The site on this DNA-packaging protein from Lactobacillaceae posed a problem of mixed chemistry. Across its helices and loops, acidic and basic side chains lay beside leucines and a phenylalanine, so an antibody Fv had to cover greasy surface while accommodating charges of both signs.

Target sequence, possibly a single domain: MTDLLNEEQFATLKNYCKIDQSFDDDVLKQLVDSGSMEIARAIDTDLTPAELIKDSRFFVALMKYVEEDYYYRGTGSEVMRFPLQNTTVVNVINQLRTELGSDEQ

Starting Fv: VH: EVQLVQSGAEVKKPGESLNISCKASGYTFTDHDIAWVRQLPGKGLEWMGIIYFFDNDIRYSPSFQGQVTISADKSISTAYLQWRSLKASDSAVYYCARHKPPRWDLDLWGRGTLVTVSS VL: QSVLTQPPSVSGAPGQRVTISCAGSSSNDIEFNYVYWYQQLPGTAPKLLIYGNNKRPSGVPDRFSGSKSGTSASLAITGLQAEDEADYYCQSLDVSLNLRMVFGTGTKVTVL

Here is the predicted structure of the unmutated complex.
């Protein structure tokens, strides 16, 4: 199975999440896979993460999504945690929906 | 005028090196990625590889990995396709074309560079 | 190398409708990826004809239309004209090989 992120992008993700160790790398890769699919599906059901990963806006949204999922996994917080409802992620989804539904280039 | 201008036709012998170029004009070169496509005589289109300017990544089709080198000089808005040692089977037309994520269409193509390698 | 399968040729009389299929293999699946189409007139570079499954760039006549259903995509040409005689290629990504573009095998359209 080919990783969605190349080595440079994965390092950037870890820096974004402030992670300086490698023992959670497999968990992070699984969160990337699930998060990228959820964001892509929210943009268009005809898209996969592979089509989007070279867009810098999608990559930023994915990093935010993974960060929230990583730090809030299973905590039971009363504050509702919905990565797809994060303002940054929602704004990128809406921007990409608009661009891909347009005849403009 | 927005265009990709490719270097002229080449006639070569097996074992010779070659560098063909693709110069962008009329748009900001690094706003789009550059793909290379081969067309063997009488055959279809084959994707060879691409240089992404977003993250400076270069990807090759497995058939072309190790056979060619893709590169660019951003200061002169030019992409390159290079061989160290040509084979007769490399005789083809080579196109450059641009693309910009999240769309994966090739919306602008060069006119092609005819490469003839004869023994 | 992975390819998308197209019929080698289709033909029609002027004014008729022709369709060109584009089918993914197990190593590349067009069901969840956009499909693009190109026209290549004899002796020229390919030109973008359809993007995003069914959208036409400016300057492409509305007699060209694209569609996708499941693992198959289709290009339709209605009101077939002599200048439509060309080679046509579909294109998508190969998800099994991480960001590789893949072209279809190509279809020659002949106007009778």
């Amino acid at each position: 199975m080919t990783d969605l992120l190349n080595e440079e992008q994965f390092a950037t993700l870890k820096n974004y999440c402030k992670i300086d160790q490698s023992f959670d790398d497999d968990v992070l890769k699984q969160l990337v896979d699930s998060g990228s699919m959820e964001i892509a599906r929210a943009i268009d059901t005809d898209l996969t993460p592979a089509e989007l990963i070279k867009d810098s806006r999608f990559f930023v949204a994915l990093m935010k999504y993974v960060e929230e999922d990583y730090y809030y996994r299973g905590t039971g917080s009363e504050v509702m945690r919905f990565p797809l409802q994060n303002t940054t992620v929602v704004n990128v989804i809406n921007q990409l929906r608009t661009e891909l539904g347009s005849d403009e280039q | 005028e927005v265009q990709l201008v490719q270097s002229g036709a080449e006639v070569k012998k097996p074992g010779e090196s070659l560098n063909i170029s693709c110069k962008a004009s009329g748009y900001t070169f690094t706003d789009h990625d550059i793909a290379w496509v081969r067309q063997l005589p009488g055959k279809g289109l084959e994707w060879m590889g691409i240089i992404y300017f977003f993250d400076n990544d270069i990807r090759y089709s497995p058939s072309f990995q190790g056979q060619v080198t893709i590169s660019a000089d951003k200061s002169i808005s030019t992409a390159y396709l290079q061989w160290r040692s040509l084979k007769a089977s490399d005789s083809a037309v080579y196109y450059c074309a641009r693309h910009k994520p999240p769309r994966w269409d090739l919306d602008l193509w060069g006119r092609g560079t005819l490469v003839t390698v004869s023994s | 190398q992975s390819v998308l399968t197209q019929p080698p040729s289709v033909s029609g009389a002027p004014g008729q409708r022709v369709t060109i299929s584009c089918a993914g293999s197990s190593s590349n699946d067009i069901e969840f990826n956009y499909v693009y189409w190109y026209q290549q007139l004899p002796g020229t570079a390919p030109k973008l004809l359809i993007y995003g499954n069914n959208k036409r760039p400016s300057g492409v006549p509305d007699r060209f239309s694209g569609s996708k259903s499941g693992t198959s995509a289709s290009l339709a040409i209605t009101g077939l004209q002599a200048e439509d005689e060309a080679d046509y290629y579909c294109q998508s990504l190969d998800v099994s090989l991480n960001l590789r573009m893949v072209f279809g095998t190509g279809t020659k359209v002949t106007v009778l």

All structures and outcomes here came from prediction, and no affinity was measured. Binder residues carry H: or L: for the heavy or light chain, numbered sequentially along each chain, and target residues have no prefix. Each mutant was built on the best design so far, and only predicted improvements were carried forward.

## Mutant 1: H:Arg59

H:Arg59 to Lys altered a CDR-H2 residue that sat near the like charge of Lys54. Computed against the starting design, the outcome was flat for binding. The lysine made no steady contact, and any relief from repulsion may have been offset by polar contacts lost at L:Asn33 and L:Tyr34.

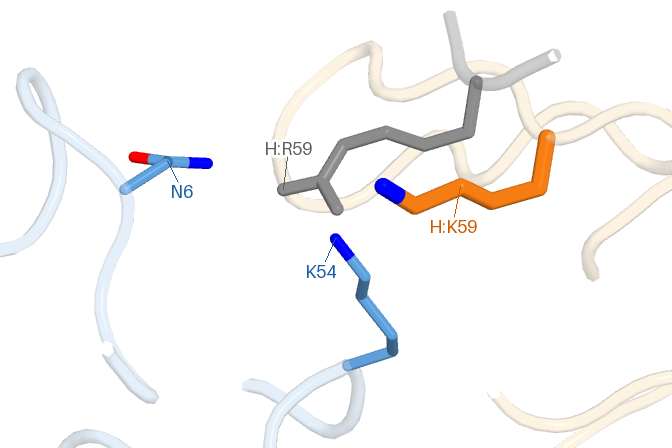
H:Arg59 to Lys with Asn6 and Lys54, showing the old side chain in gray, the new one in orange and target residues in blue. The close-ups each come from a single predicted structure, whose polar contacts are dashed; the discussion ignores those that don't recur across predictions.

## Mutant 2: H:Trp104 and L:Tyr34

H:Trp104 to His came with L:Tyr34 to Asn. The tryptophan had packed on Glu51 and hydrogen-bonded to its backbone, while the tyrosine had bonded to Asp44 and covered Asp46, Leu47 and Leu100. The prediction flagged a possible large affinity loss. No reliable pose emerged. Shrinking both aromatics probably removed too much packing, though their shares could not be separated.

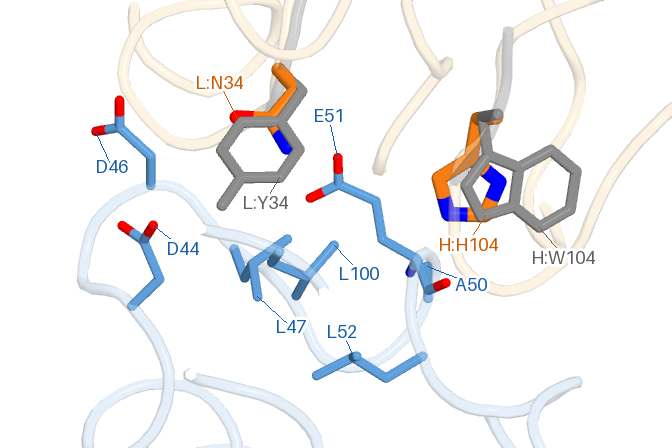
H:Trp104 to His and L:Tyr34 to Asn, laid onto the earlier pose, with Asp44, Leu47, Glu51 and Leu100.

## Mutant 3: H:Asp57

Next came H:Asp57 to Gly, at a residue that formed a salt bridge with Lys54. It hurt predicted binding badly, leaving the complex without a dependable pose. Glycine removed the carboxylate and may also have loosened CDR-H2.

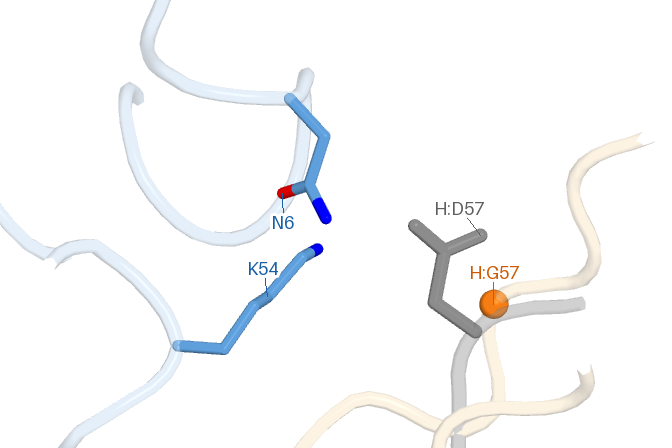
H:Asp57 to Gly with Asn6 and Lys54.

## Mutant 4: H:Lys100 and L:Tyr34

The mutations were H:Lys100 to Arg, where the lysine had no steady contact, and L:Tyr34 to Phe, which removed the hydroxyl bonded to Asp44. The modelled hold on the target was tighter, and both were kept. The phenylalanine still packed on Asp46, Leu47 and Leu100, and H:Arg103 now reached Leu100. H:Arg100 lay near Arg57 despite their like charges. Better nonpolar packing was a plausible reason, but neither mutation could be credited alone.

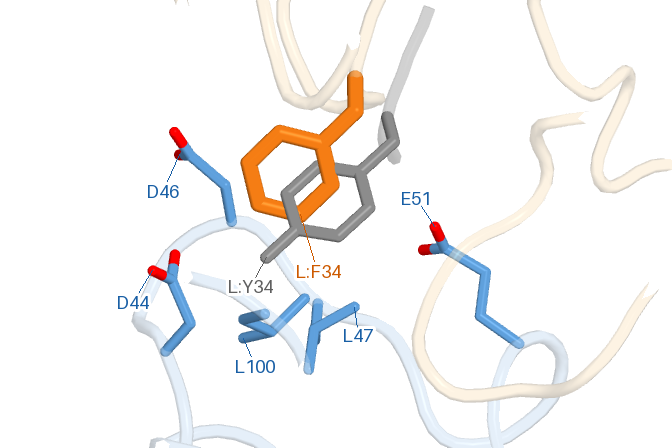
L:Tyr34 to Phe with Asp44, Asp46, Leu47, Glu51 and Leu100.

## Mutant 5: H:Tyr52 and L:Asn33

H:Tyr52 to Leu replaced a ring resting on Lys54, and L:Asn33 to His replaced a residue that only grazed Glu51. The pair was predicted to be strongly unfavorable for binding. Leucine still touched Lys54, and histidine packed on Thr48 and bonded to Glu51, but the pose shifted. Those new contacts may have come at the expense of the overall fit.

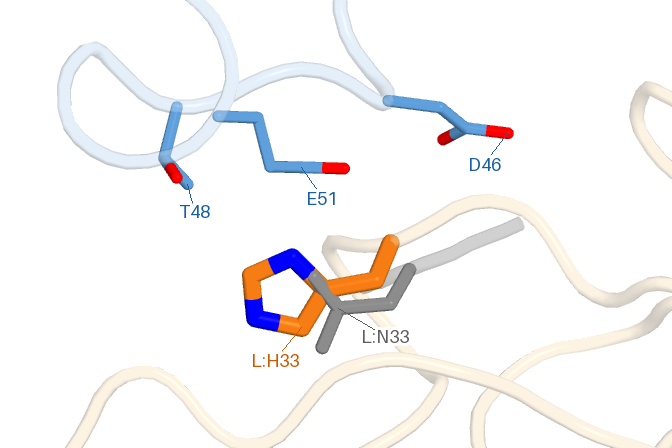
L:Asn33 to His with Asp46, Thr48 and Glu51.

## Mutant 6: L:Phe32

L:Phe32 to Glu put a charge on a CDR-L1 residue that just brushed Asp46. Computed against the best design so far, the outcome was positive for binding, and the mutation stayed. The glutamate was equally peripheral, while H:Arg103 gained packing on Glu99. An acid near Asp46 offered no obvious advantage, so the local contacts did not explain the gain.

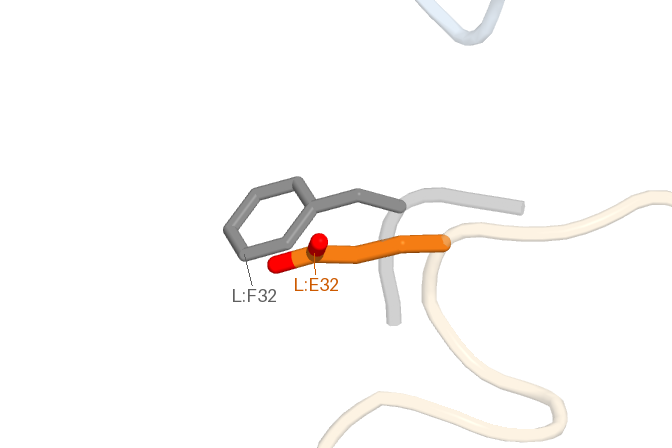
L:Phe32 to Glu, with no target residue close enough to be drawn.

## Mutant 7: L:Asn33

L:Asn33 to Arg changed a residue in only marginal contact with Glu51. The prediction flagged a possible affinity gain, and the arginine was carried forward. It made no steady contact, though H:Phe54 gained packing on Asp55. Longer-range attraction to the acidic patch around Asp46 and Glu51 might have helped.

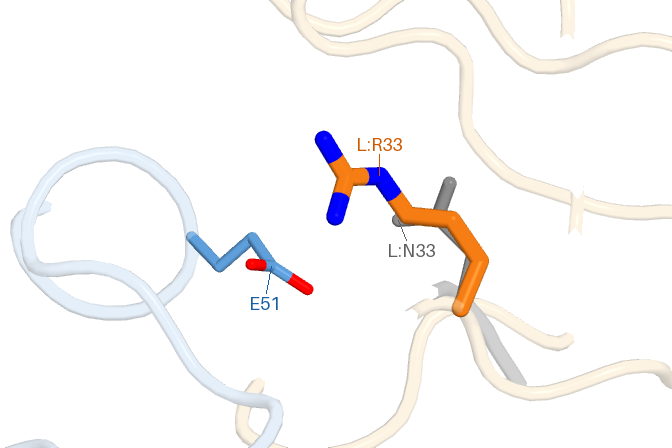
L:Asn33 to Arg with Glu51.

## Mutant 8: H:Asp55 and L:Leu93

Consider H:Asp55 to Glu together with L:Leu93 to Met. The aspartate had formed a salt bridge with Lys54, and the leucine had packed on Glu51. The pair sharply weakened predicted binding, and no convincing pose remained. Both mutations preserved chemical class, which suggested that length or shape mattered in at least one position.

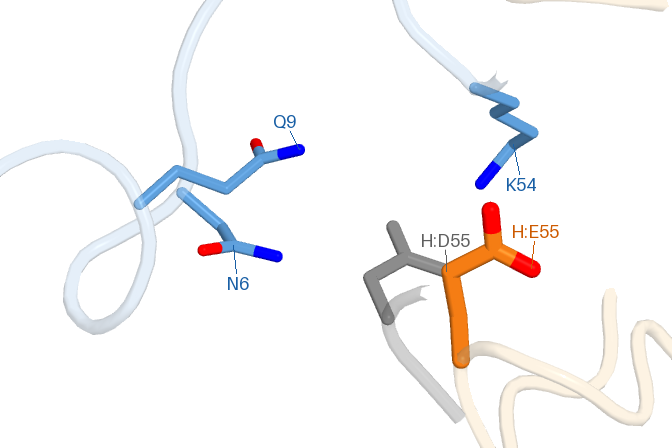
H:Asp55 to Glu with Asn6, Gln9 and Lys54.

## Mutant 9: H:Tyr52 and L:Phe34

H:Tyr52 to Trp enlarged the ring on Lys54, and L:Phe34 to Tyr restored the hydroxyl to a ring touching Asp44 and Leu100. The computed hold was much looser. Tryptophan stayed on Lys54, while the tyrosine regained its bond to Asp44 but left Leu100. Extra bulk or lost nonpolar contact could have been responsible.

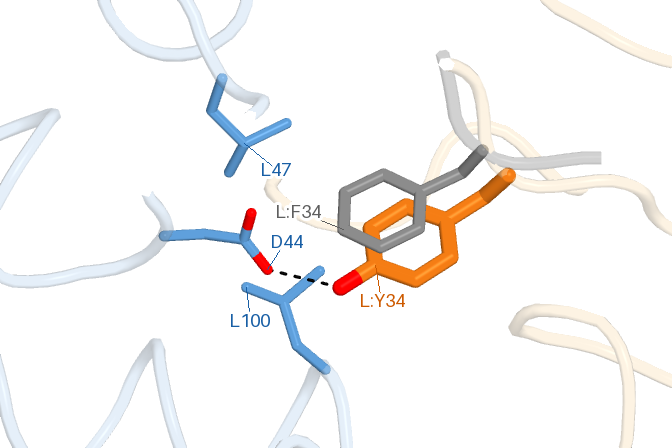
L:Phe34 to Tyr with Asp44, Leu47 and Leu100.

## Mutant 10: L:Phe34 and L:Lys55

L:Phe34 to Val removed the ring from Asp44 and Leu100, and L:Lys55 to Tyr replaced a residue lying on Gly101. Together they were neutral for predicted binding. Valine had no lasting contact, while tyrosine bonded to the Gly101 backbone and packed on Gly101 and Ser102. Either the changes offset each other or neither position mattered greatly.

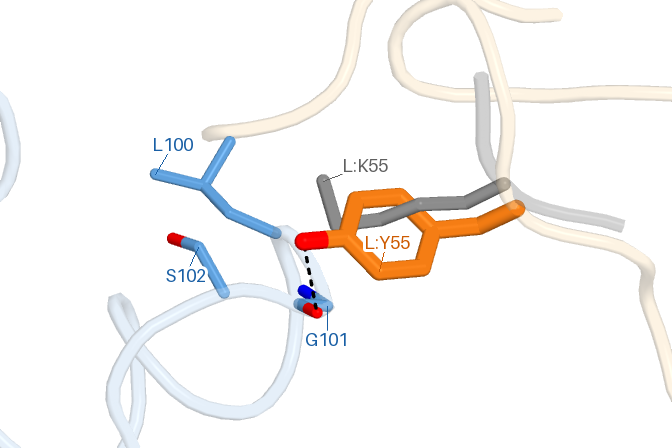
L:Lys55 to Tyr with Leu100, Gly101 and Ser102.

## Mutant 11: H:Pro101 and L:Leu93

H:Pro101 to Gln was paired with L:Leu93 to Lys. The proline had packed on Lys54 and Asp55, with a backbone hydrogen bond to Arg57, and the leucine had rested on Glu51. Computed against the best design so far, the outcome was strongly negative. The mutant found no credible pose, so a potential charge partner for Glu51 was not enough. Lost loop rigidity or lost packing may have been the cause.

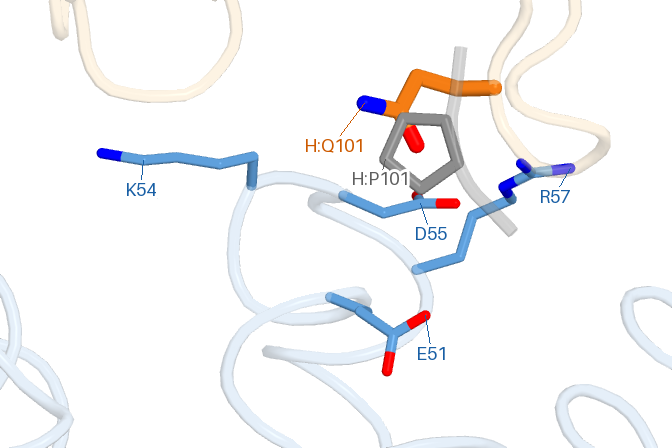
H:Pro101 to Gln, laid onto the earlier pose, with Glu51, Lys54, Asp55 and Arg57.

## Mutant 12: H:Arg100

H:Arg100 to Glu reversed the charge of a residue packed against Arg57. The prediction flagged a possible severe affinity loss. Although a salt bridge looked available, no reliable pose formed. Lysine and arginine had both been accommodated here, so a long cation may have supported CDR-H3 or suited this acid-rich target.

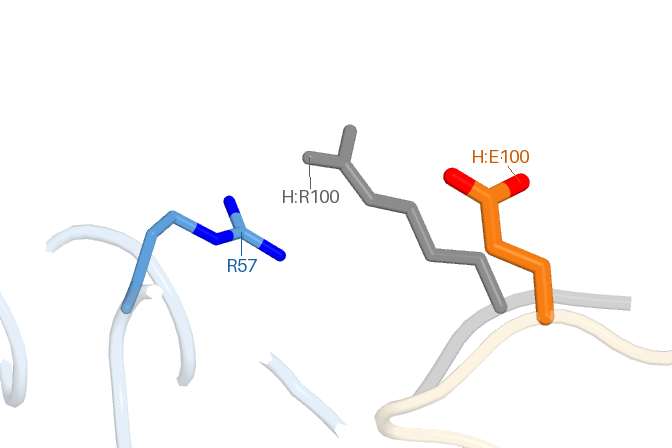
H:Arg100 to Glu with Arg57.

## Mutant 13: L:Tyr51

Next was L:Tyr51 to Leu, at a framework residue that skimmed Glu99, Leu100, Gly101 and Glu104. It left predicted binding essentially unchanged. Leucine packed on Asp103, and L:Ser58 gained a backbone hydrogen bond there. Contacts with the target's tail seemed interchangeable.

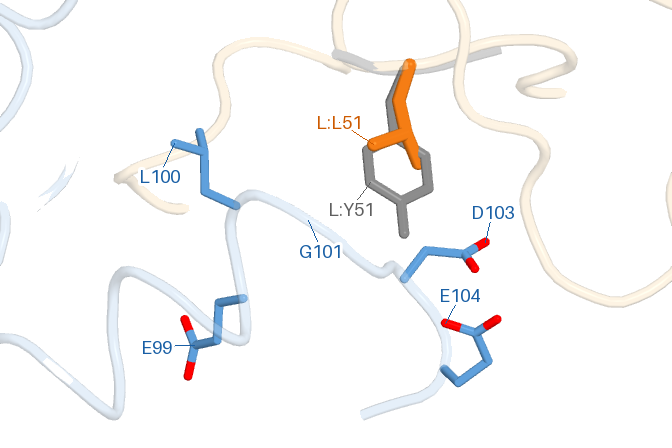
L:Tyr51 to Leu with Glu99, Leu100, Gly101, Asp103 and Glu104.

## Mutant 14: H:Arg103 and L:Lys55

H:Arg103 to Lys altered a residue packed on Glu99 and Leu100, and L:Lys55 to Arg altered one on Gly101. The modelled hold became far looser. H:Lys103 retained only Leu100, L:Arg55 added Gln105, and H:Arg100 stopped packing on Arg57. With both charges preserved, weaker CDR-H3 packing was a plausible cause, though neither mutation was isolated.

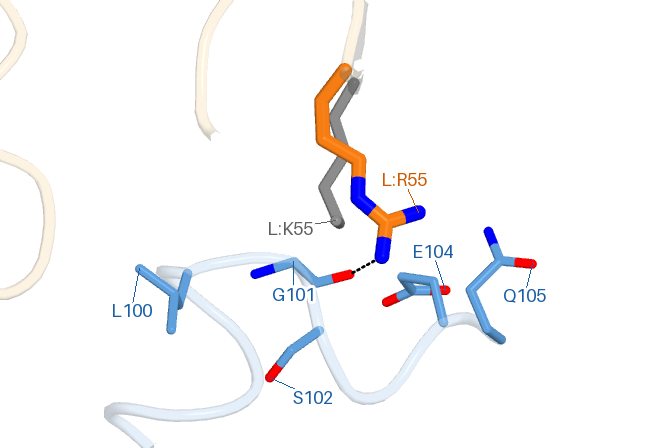
L:Lys55 to Arg with Leu100, Gly101, Ser102, Glu104 and Gln105.

## Mutant 15: L:Val95

L:Val95 to Gly removed a CDR-L3 side chain that packed on Glu51. This was highly unfavorable for predicted binding. Glycine lost that contact and, despite some gains elsewhere, H:Arg100 and H:Pro101 lost their packing and hydrogen bond, respectively, to Arg57. The valine may have helped seat the whole interface.

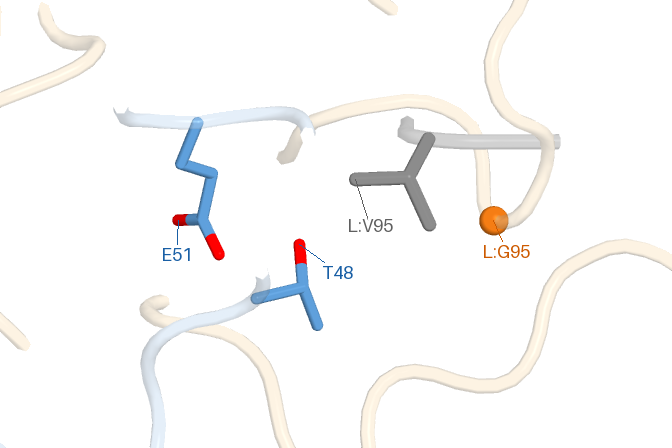
L:Val95 to Gly with Thr48 and Glu51.

## Mutant 16: L:Lys55

L:Lys55 to Met removed the charge from the residue on Gly101. Computed against the best design so far, the outcome was flat. Methionine packed on Glu104 instead, suggesting that this edge position did not need a cation.

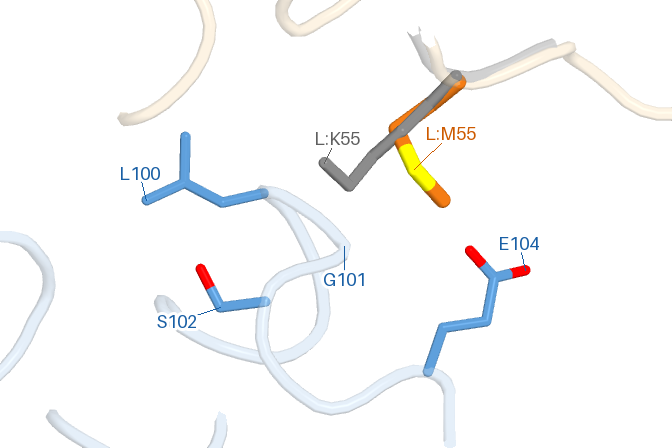
L:Lys55 to Met with Leu100, Gly101, Ser102 and Glu104.

## Mutant 17: H:Pro101

H:Pro101 to Asn replaced the proline that packed on Lys54 and Asp55 and bonded through its backbone to Arg57. The prediction flagged a possible major affinity loss, with no trustworthy pose. As with glutamine earlier, a flexible polar residue probably could not reproduce the proline's packing and backbone constraint, and here the mutation acted alone.

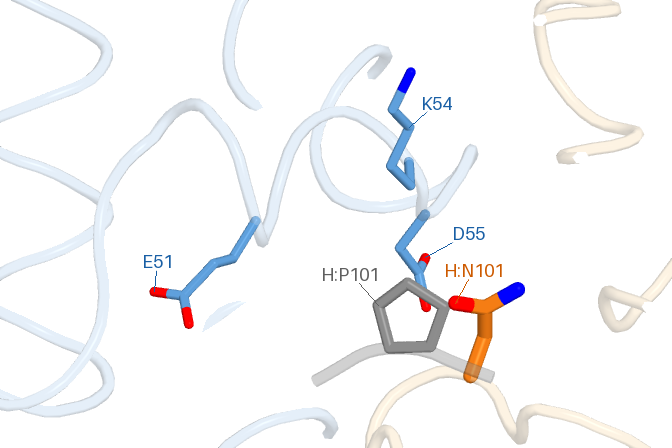
H:Pro101 to Asn with Glu51, Lys54 and Asp55.

## The best design and what the target favored

Mutant 7 was the best overall, carrying H:Lys100 to Arg, L:Phe32 to Glu, L:Asn33 to Arg and L:Tyr34 to Phe. Its predicted binding was far better than the start's, and its interface was modelled with confidence.

Final Fv: VH: EVQLVQSGAEVKKPGESLNISCKASGYTFTDHDIAWVRQLPGKGLEWMGIIYFFDNDIRYSPSFQGQVTISADKSISTAYLQWRSLKASDSAVYYCARHRPPRWDLDLWGRGTLVTVSS VL: QSVLTQPPSVSGAPGQRVTISCAGSSSNDIEERFVYWYQQLPGTAPKLLIYGNNKRPSGVPDRFSGSKSGTSASLAITGLQAEDEADYYCQSLDVSLNLRMVFGTGTKVTVL

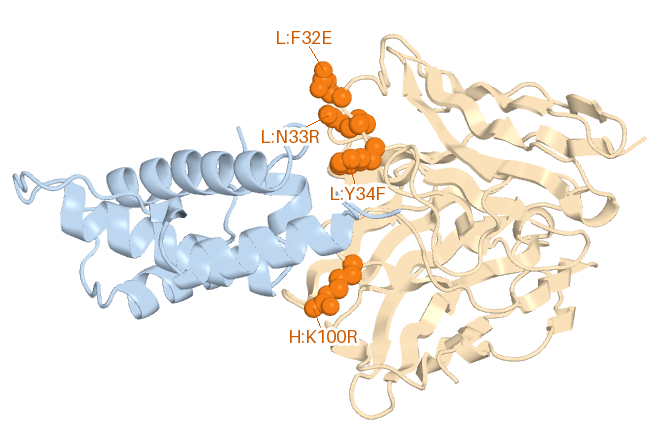
The whole final complex, with the target in pale blue, the binder in pale orange and side chains that differ from the start as orange spheres.

The predictions favored surrounding Lys54 with short acids at H:Asp55 and H:Asp57 and rings at H:Tyr52 and H:Phe54. In CDR-H3 they favored a cation at H:100, proline at H:101, and H:Pro102 and H:Arg103 against Glu99 and Leu100. Glu51 was held by H:Trp104 and the nonpolar L:Leu93, L:Val95 and L:Leu99. Evidence from single mutations was firmest for H:Asp57, H:Arg100, H:Pro101 and L:Val95, while the other assignments rested on paired mutations or contacts alone.

At the edge, the predictions preferred L:Glu32 and L:Arg33 without a clear contact-based reason, and tolerated changes at H:59, L:51 and L:55. They argued against trimming contact residues to glycine, replacing H:Pro101 with a polar amide, or placing an acid at H:100 simply because Arg57 was near. Even conservative substitutions around Lys54, Glu51 and Leu100 warranted caution.